The target is a DUF1617 family protein from Bacillaceae, or possibly one domain of it. Its binding site is a mostly helical surface with a neighboring loop, and the binder is a nanobody. Nothing here was measured in the lab: structures and binding outcomes alike are computational predictions.

Target sequence: MNVSIKHAYLGQVTSLLFDLALKGKESRHRTRFIKLLTERSQDVEEQRKALAEEHAEKDSDGKPAVENEKYVIVDQQAFHDDYEELLNESFVIDGGDHQEMLKTIKRVLDECDKNFSGQEAVVYDYICEQFEGGDE

Starting nanobody: QVQLVESGGGLVQAGGSLRLSCAASGSTFSRLIIGWYRQAPGKQRDFLAVILGENITVYADSVKGRFTISRDNAKNTAYLQMNSLKVEDTAVYYCAAHRWLFSEDAYWGQGTQVTVSS

Modelled complex:
Amino acid sequence: MNVSIKHAYLGQVTSLLFDLALKGKESRHRTRFIKLLTERSQDVEEQRKALAEEHAEKDSDGKPAVENEKYVIVDQQAFHDDYEELLNESFVIDGGDHQEMLKTIKRVLDECDKNFSGQEAVVYDYICEQFEGGDE
Amino acid sequence: QVQLVESGGGLVQAGGSLRLSCAASGSTFSRLIIGWYRQAPGKQRDFLAVILGENITVYADSVKGRFTISRDNAKNTAYLQMNSLKVEDTAVYYCAAHRWLFSEDAYWGQGTQVTVSS
């Protein structure tokens, strides 16, 4: 089983799973999964910072110009396009050593009786779809 | 709505320790993802650590093993224990409350200055 999660959804999937009331093996496996998502989210944020620095206006010393604690971006559309590409890339979690964890998360999602609405429902449908593709 | 106030910053010698506190007011502290960040002049904010619930923590490589994030939900407070401080740790330190990691609409504290002297 392989599960693929777009970078744009890592934080929201993490929060959704964190809020589930679980115990025993389900809670332990949910914690392992969330930790993987959180570590990847930090890596993605570092990549966003590198993109922002790449697109930053440079001062007379060649250092990024900063205004209001943010880099001054020379071409907002170019930065937006690069960042959107990054967000549309996916974190792929191979079954391998994670096979039991992924099976547990799929079961937790399939058996979830929590009512989701609004954005939470969108996130729930999204993550469920990612685990359905992994059932082959 | 959440308001965050950092405290515990100050001047410390290299090799020393400080404990920062992040006091939250408003609702739902226990459901928030709490992160610590720092910003040196002329740089973007750097991620340091994040805590979800009681035990899910992730650290930046630059502080792993030296810094420890924790929280006390009864006191609506998060902490950053900083050990083995280096001059390059000098920065303004911020806590943030996120609905999800790195969301743009996080609530930020005002910051607390940490200065490490050699």

Numbering runs sequentially along each chain, without an antibody scheme. At the start, the nanobody's CDR2 and CDR3 loops lay against the helices, while its framework reached target Gln42, Lys49, Glu69 and Tyr71. Every swap was made in the best nanobody so far, the incumbent, and carried forward only if the new design beat it.

## Design 1: Arg99Lys and Trp100Tyr

The Arg99Lys, Trp100Tyr variant was a keeper, predicted to bind better. In CDR3, position 99 kept its backbone hydrogen bond to target Ser15. Tyr100 covered target Gly11 and Gln12, as tryptophan had, and added Ser15. That may have helped, though neither swap was tried alone.

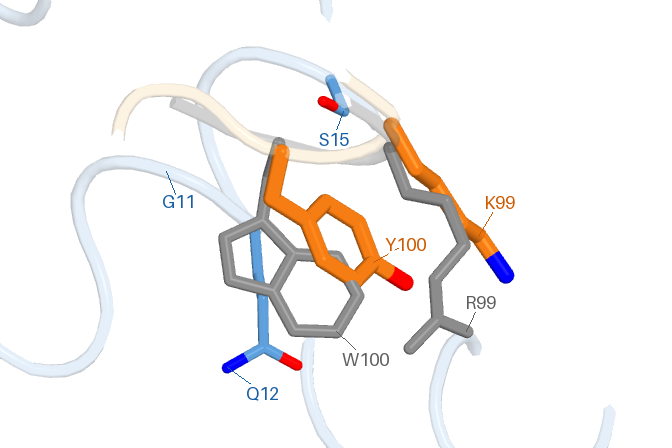
Arg99Lys and Trp100Tyr beside target Gly11, Gln12 and Ser15, with old side chains gray, new ones orange and target residues blue. Here and below, any dashes link polar atoms that lie close in one sampled model; some don't hold up in repeat predictions, and the text doesn't count them.

## Design 2: Ile33Val

Predicted affinity following Ile33Val turned out lower. This CDR1 isoleucine only grazed target Ser15, and valine made no lasting contact. Framework Gln44 and Arg45 also lost hydrogen bonds to target Lys49, suggesting that isoleucine helped position the nanobody.

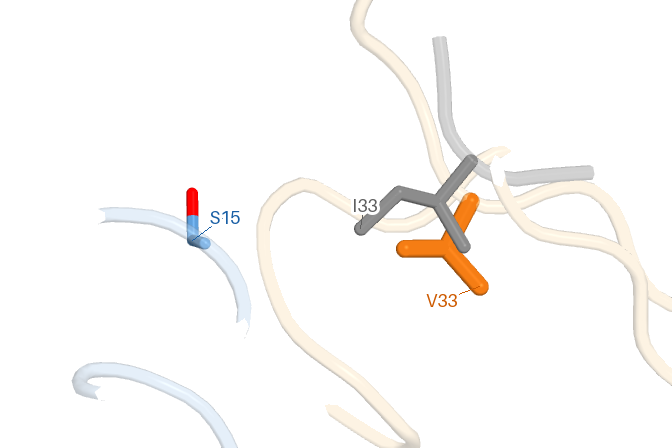
Ile33Val near target Ser15.

## Design 3: Ile56Thr and Phe102Tyr

When Ile56Thr and Phe102Tyr entered the incumbent, predicted binding declined sharply. CDR2's Ile56 had rested on target Thr31 and Ile34, and CDR3's Phe102 on target Ser41, Gln42 and Glu45. Both swaps added hydroxyls, which can be costly to bury, but the complex was too uncertain to interpret.

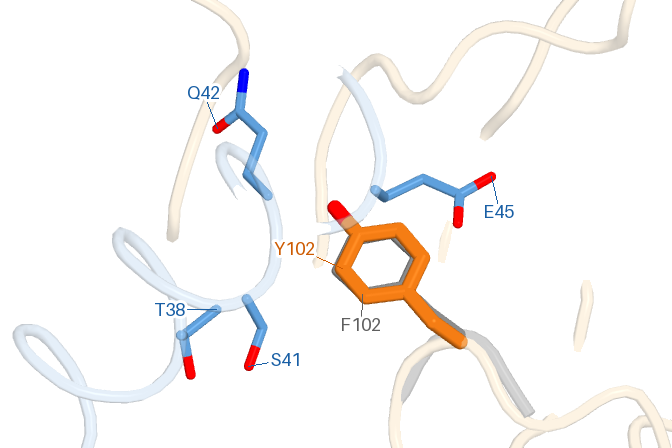
Phe102Tyr with target Ser41, Gln42 and Glu45.

## Design 4: Phe102Trp

With Phe102Trp, modelling suggested, the nanobody might well bind far less avidly. Tryptophan still met target Ser41, Gln42 and Glu45, but framework Gln44 lost its hold on target Lys49. The larger ring may have nudged the nanobody out of place.

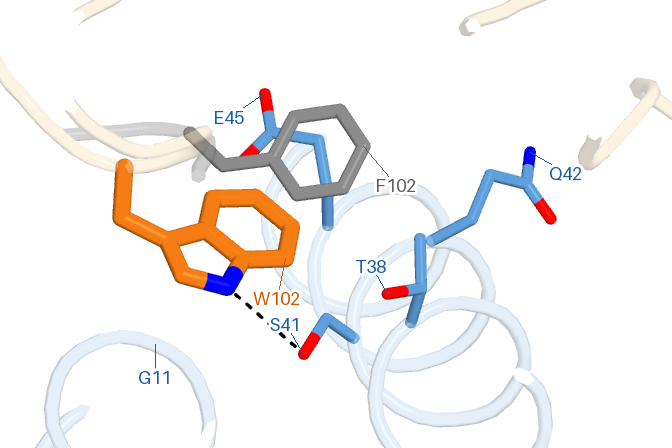
Phe102Trp against target Ser41, Gln42 and Glu45.

## Design 5: Leu52Pro and Tyr100Arg

With Leu52Pro and Tyr100Arg in place, the nanobody appeared to fall far below the incumbent in predicted binding. No reliable arrangement emerged. Proline may have distorted CDR2 where leucine had touched target Phe18, although the new charge at binder position 100 could also have mattered.

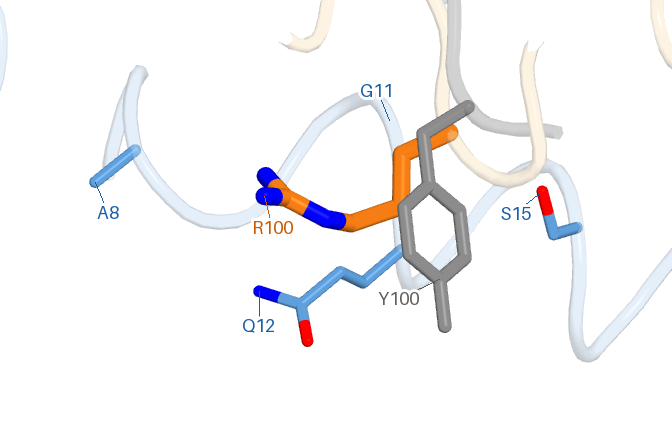
Tyr100Arg near target Gly11, Gln12 and Ser15.

## Design 6: Val58Phe and Tyr100Ser

The Val58Phe, Tyr100Ser variant was dropped, with weaker computed binding. In CDR2, Phe58 added target Gln42 to valine's contacts with Thr38 and Glu39. However, little Ser100 only skimmed the patch tyrosine had covered, and binder Ile56 left target Ile34. Those losses may have outweighed the gain.

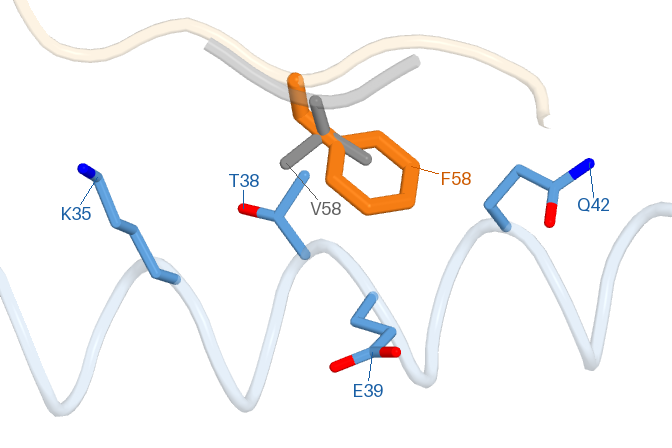
Val58Phe beside target Thr38, Glu39 and Gln42.

## Design 7: Leu52Met and Ile56Trp

Modelled affinity after Leu52Met and Ile56Trp came out much lower. Met52 stayed on target Phe18, while Trp56 kept target Ile34 and traded Thr31 for Phe18. CDR3 contacts around target Ser15 rearranged too, as though the added bulk had shifted the whole binder.

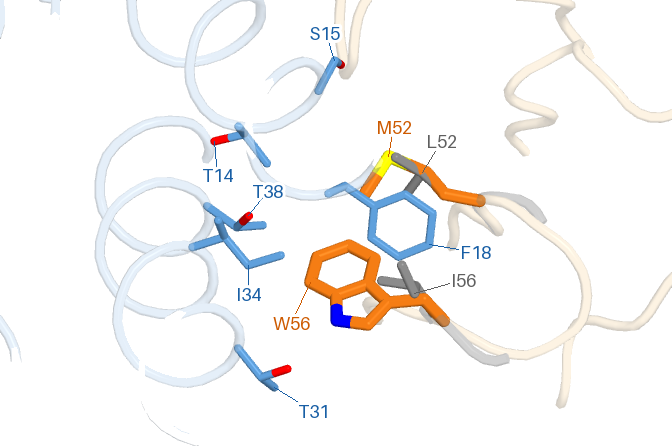
Leu52Met and Ile56Trp near target Phe18, Thr31 and Ile34, with the old binder overlaid on the new pose.

## Design 8: Val58Gly

When Val58Gly was introduced, predicted binding held about steady, so the incumbent stayed. Contacts with target Thr38 and Glu39 vanished, as did framework hydrogen bonds to target Lys49. In possible compensation, binder Tyr59's backbone bonded to target Gln42, and binder Arg31 formed a salt bridge with target Asp19.

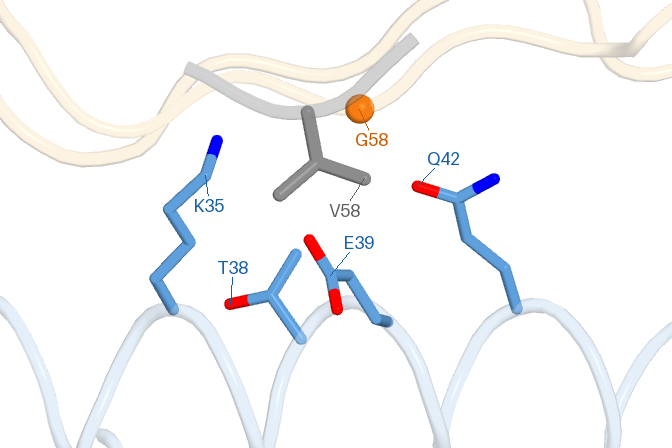
Val58Gly with target Thr38, Glu39 and Gln42.

## Design 9: Val58Tyr and Phe102Tyr

With Val58Tyr and Phe102Tyr, the nanobody might well bind much less tightly, by the prediction. Both positions had faced the same target helix, which may not accommodate larger, more polar side chains there. Without a trustworthy complex, the cause remained open.

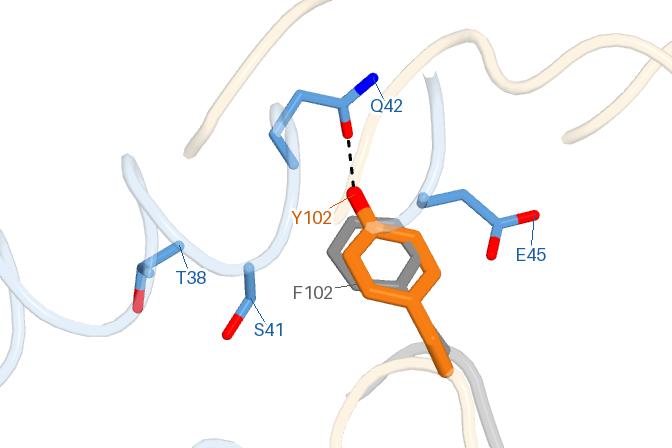
Phe102Tyr alongside target Thr38, Ser41, Gln42 and Glu45.

## Design 10: Tyr100Glu

With Tyr100Glu in place, the nanobody appeared to roughly match the incumbent's computed binding, and tyrosine stayed. Glutamate lost target Ser15 but still lay against Gly11 and Gln12, so this patch apparently did not require an aromatic ring.

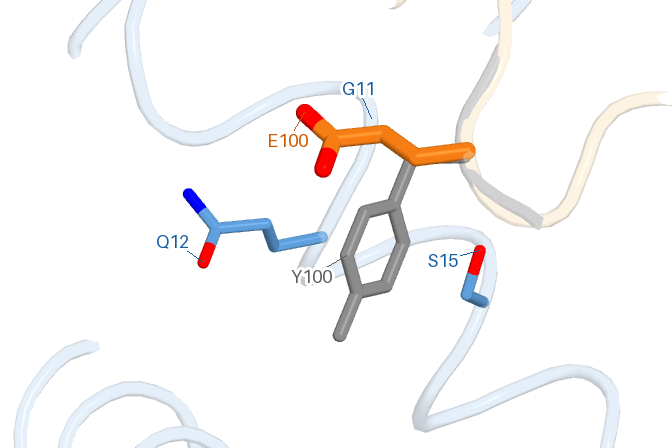
Tyr100Glu beside target Gly11, Gln12 and Ser15.

## Design 11: Leu52Val and Val58Ser

The Leu52Val, Val58Ser variant was predicted to bind better and became the incumbent. Val52 still touched target Phe18. Ser58 exchanged contact with target Thr38 and Glu39 for a hydrogen bond to Gln42, which also bonded to binder Tyr59's backbone. A small polar residue plausibly suited that glutamine's amide, though either swap could have contributed.

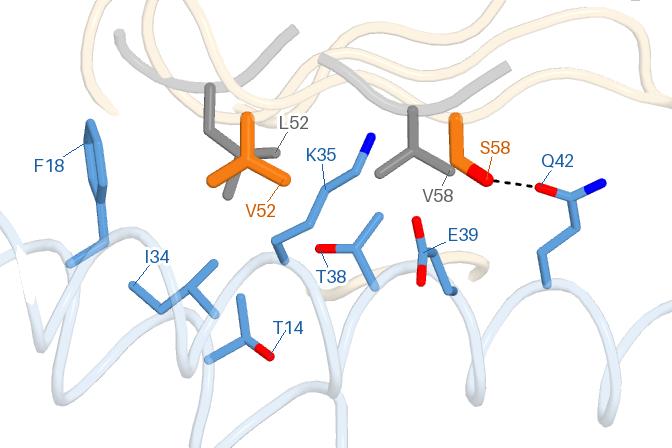
Leu52Val and Val58Ser with target Phe18, Thr38, Glu39 and Gln42.

## Design 12: Tyr100Ile and Phe102Ile

Expected affinity following Tyr100Ile and Phe102Ile turned out far lower. The CDR3 rings had lain against the helices around target Gln12 and Gln42. Branched isoleucines may have fitted less well, but the nanobody could not be placed reliably.

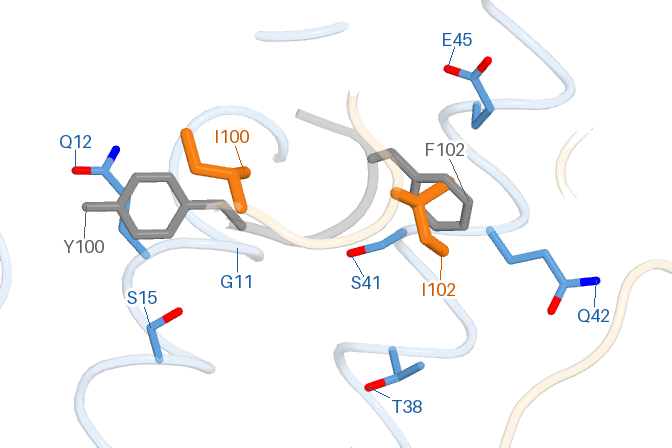
Tyr100Ile and Phe102Ile near target Gln12, Ser15, Gln42 and Glu45.

## Design 13: Leu32Lys

When Leu32Lys went into the incumbent, predicted binding improved, and the swap was kept. This CDR1 leucine had made no consistent contact. Lysine lay against target Phe18 and formed a salt bridge with Asp19, a natural pairing for a long hydrocarbon stem with a positive tip. That apparently outweighed binder Lys99's lost hydrogen bond to target Ser15.

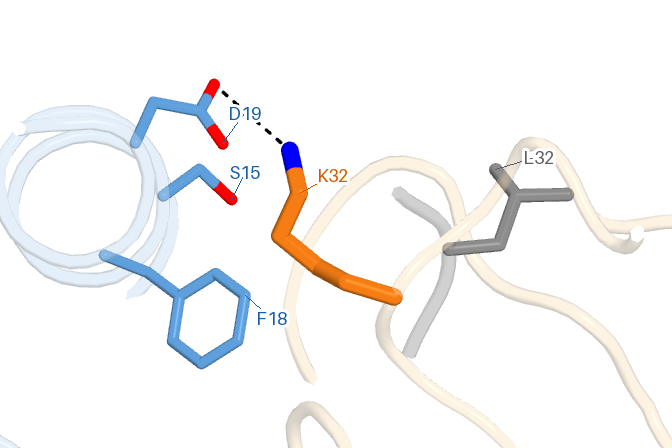
Leu32Lys beside target Ser15, Phe18 and Asp19.

## Design 14: Ile56Tyr

With Ile56Tyr, the modelled nanobody might well bind far less avidly. By now isoleucine nestled among target Phe18, Thr31, Ile34 and Lys35. Tyrosine lost the first two and picked up target Thr38, while binder Thr57 lost its backbone hydrogen bond to target Lys35. The ring was probably too bulky for this niche.

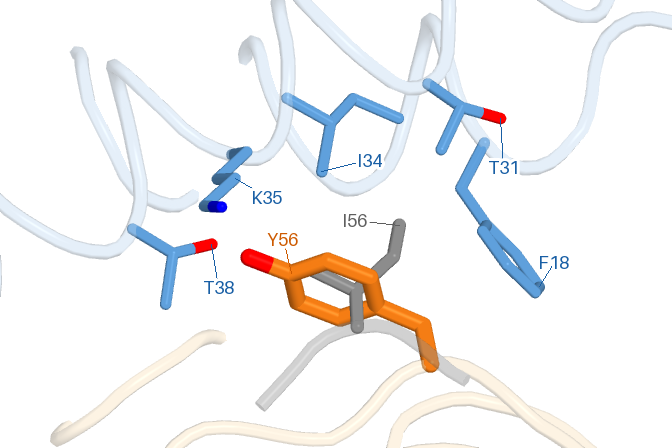
Ile56Tyr among target Phe18, Thr31, Ile34, Lys35 and Thr38.

## Design 15: Ile33Leu and Gly53Asn

Carrying Ile33Leu and Gly53Asn, the nanobody appeared to trail the incumbent badly in predicted binding. Binder Ile33 had only brushed target Ser15, and CDR2's Gly53 only target Phe18. Such faint contacts did not explain the fall, and no dependable complex emerged.

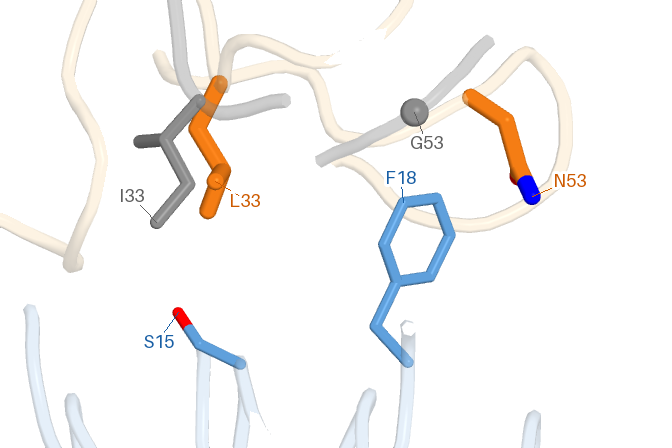
Ile33Leu and Gly53Asn near target Ser15 and Phe18.

## Design 16: Gly53Phe and Tyr100Gln

The Gly53Phe, Tyr100Gln variant was dropped, predicted to bind far worse. Phe53 reached target Phe18, Arg30 and Ile34, while Gln100 lost target Ser15. Binder Val52 came off Phe18, and binder Lys32 lost its salt bridge, so the new ring may have crowded out useful neighbors.

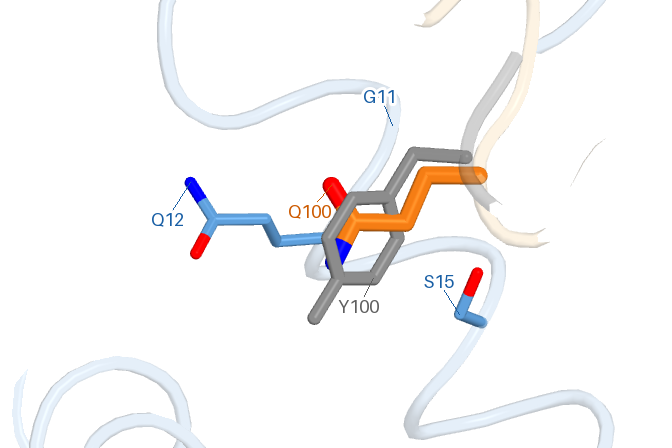
Tyr100Gln with target Gly11, Gln12 and Ser15.

## Design 17: Leu101Ile and Phe102Leu

Computed affinity after Leu101Ile and Phe102Leu came out much lower. In CDR3, Ile101 kept target Thr38 and Ser41 but lost Thr14, and Leu102 retained only target Glu45. Both remained hydrophobic, which suggested that shape and reach mattered here.

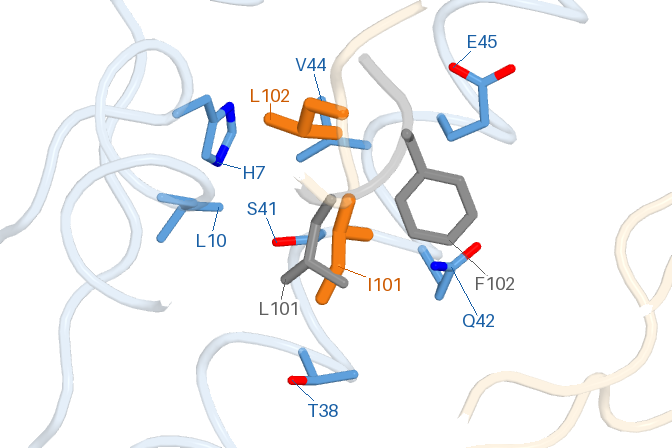
Leu101Ile and Phe102Leu beside target Thr38, Ser41, Gln42 and Glu45.

## Design 18: Tyr59Asp and Phe102Ile

When Tyr59Asp and Phe102Ile were introduced, predicted binding fell steeply. Both original residues had engaged target Gln42, Tyr59 through its backbone. Losing the Phe102 ring was a plausible cause, but the structure was uncertain and the two effects could not be separated.

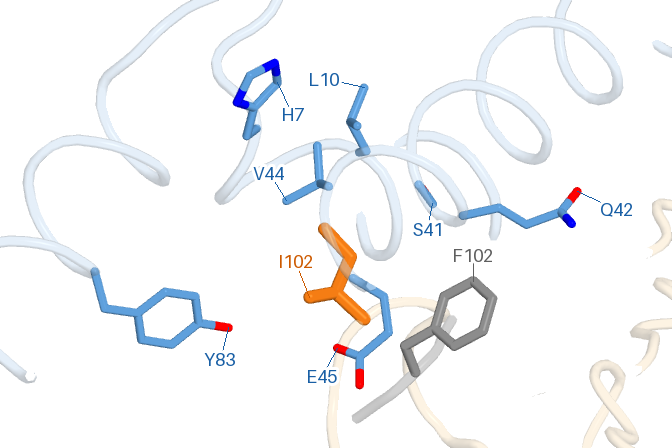
Phe102Ile near target Ser41, Gln42 and Glu45.

## The final design

Design 13 was the best overall, with far better predicted binding than the start. It carried Leu32Lys, Leu52Val, Val58Ser, Arg99Lys and Trp100Tyr, and its interface was modelled with confidence.

Final nanobody: QVQLVESGGGLVQAGGSLRLSCAASGSTFSRKIIGWYRQAPGKQRDFLAVIVGENITSYADSVKGRFTISRDNAKNTAYLQMNSLKVEDTAVYYCAAHKYLFSEDAYWGQGTQVTVSS

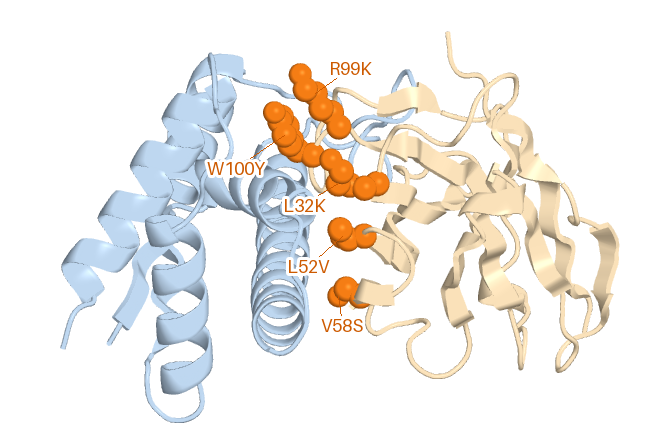
The whole final complex, with the target pale blue, the binder pale orange and side chains that differ from the start as orange spheres.

## What this target wants

The predictions favored two closely fitted hydrophobic anchors on the binder: Ile56 against target Phe18 and Ile34, and Phe102 along target Ser41, Gln42 and Glu45, with binder Leu101 alongside. Around them, they favored a long, positive side chain at 32 to reach target Asp19, and the combination of a compact hydrophobe at 52 with a small hydrogen-bonding residue at 58, facing target Gln42. Binder position 100 was more forgiving, taking tyrosine or glutamate about equally. Framework Arg45 and Asp46 completed the modelled interface with salt bridges to target Glu69 and Lys49.

The predictions argued against enlarging either anchor, and every design that replaced one fared far worse. They also disfavored shortening binder Ile33 and, on the weaker evidence of paired swaps, replacing Gly53 or putting a ring at 58.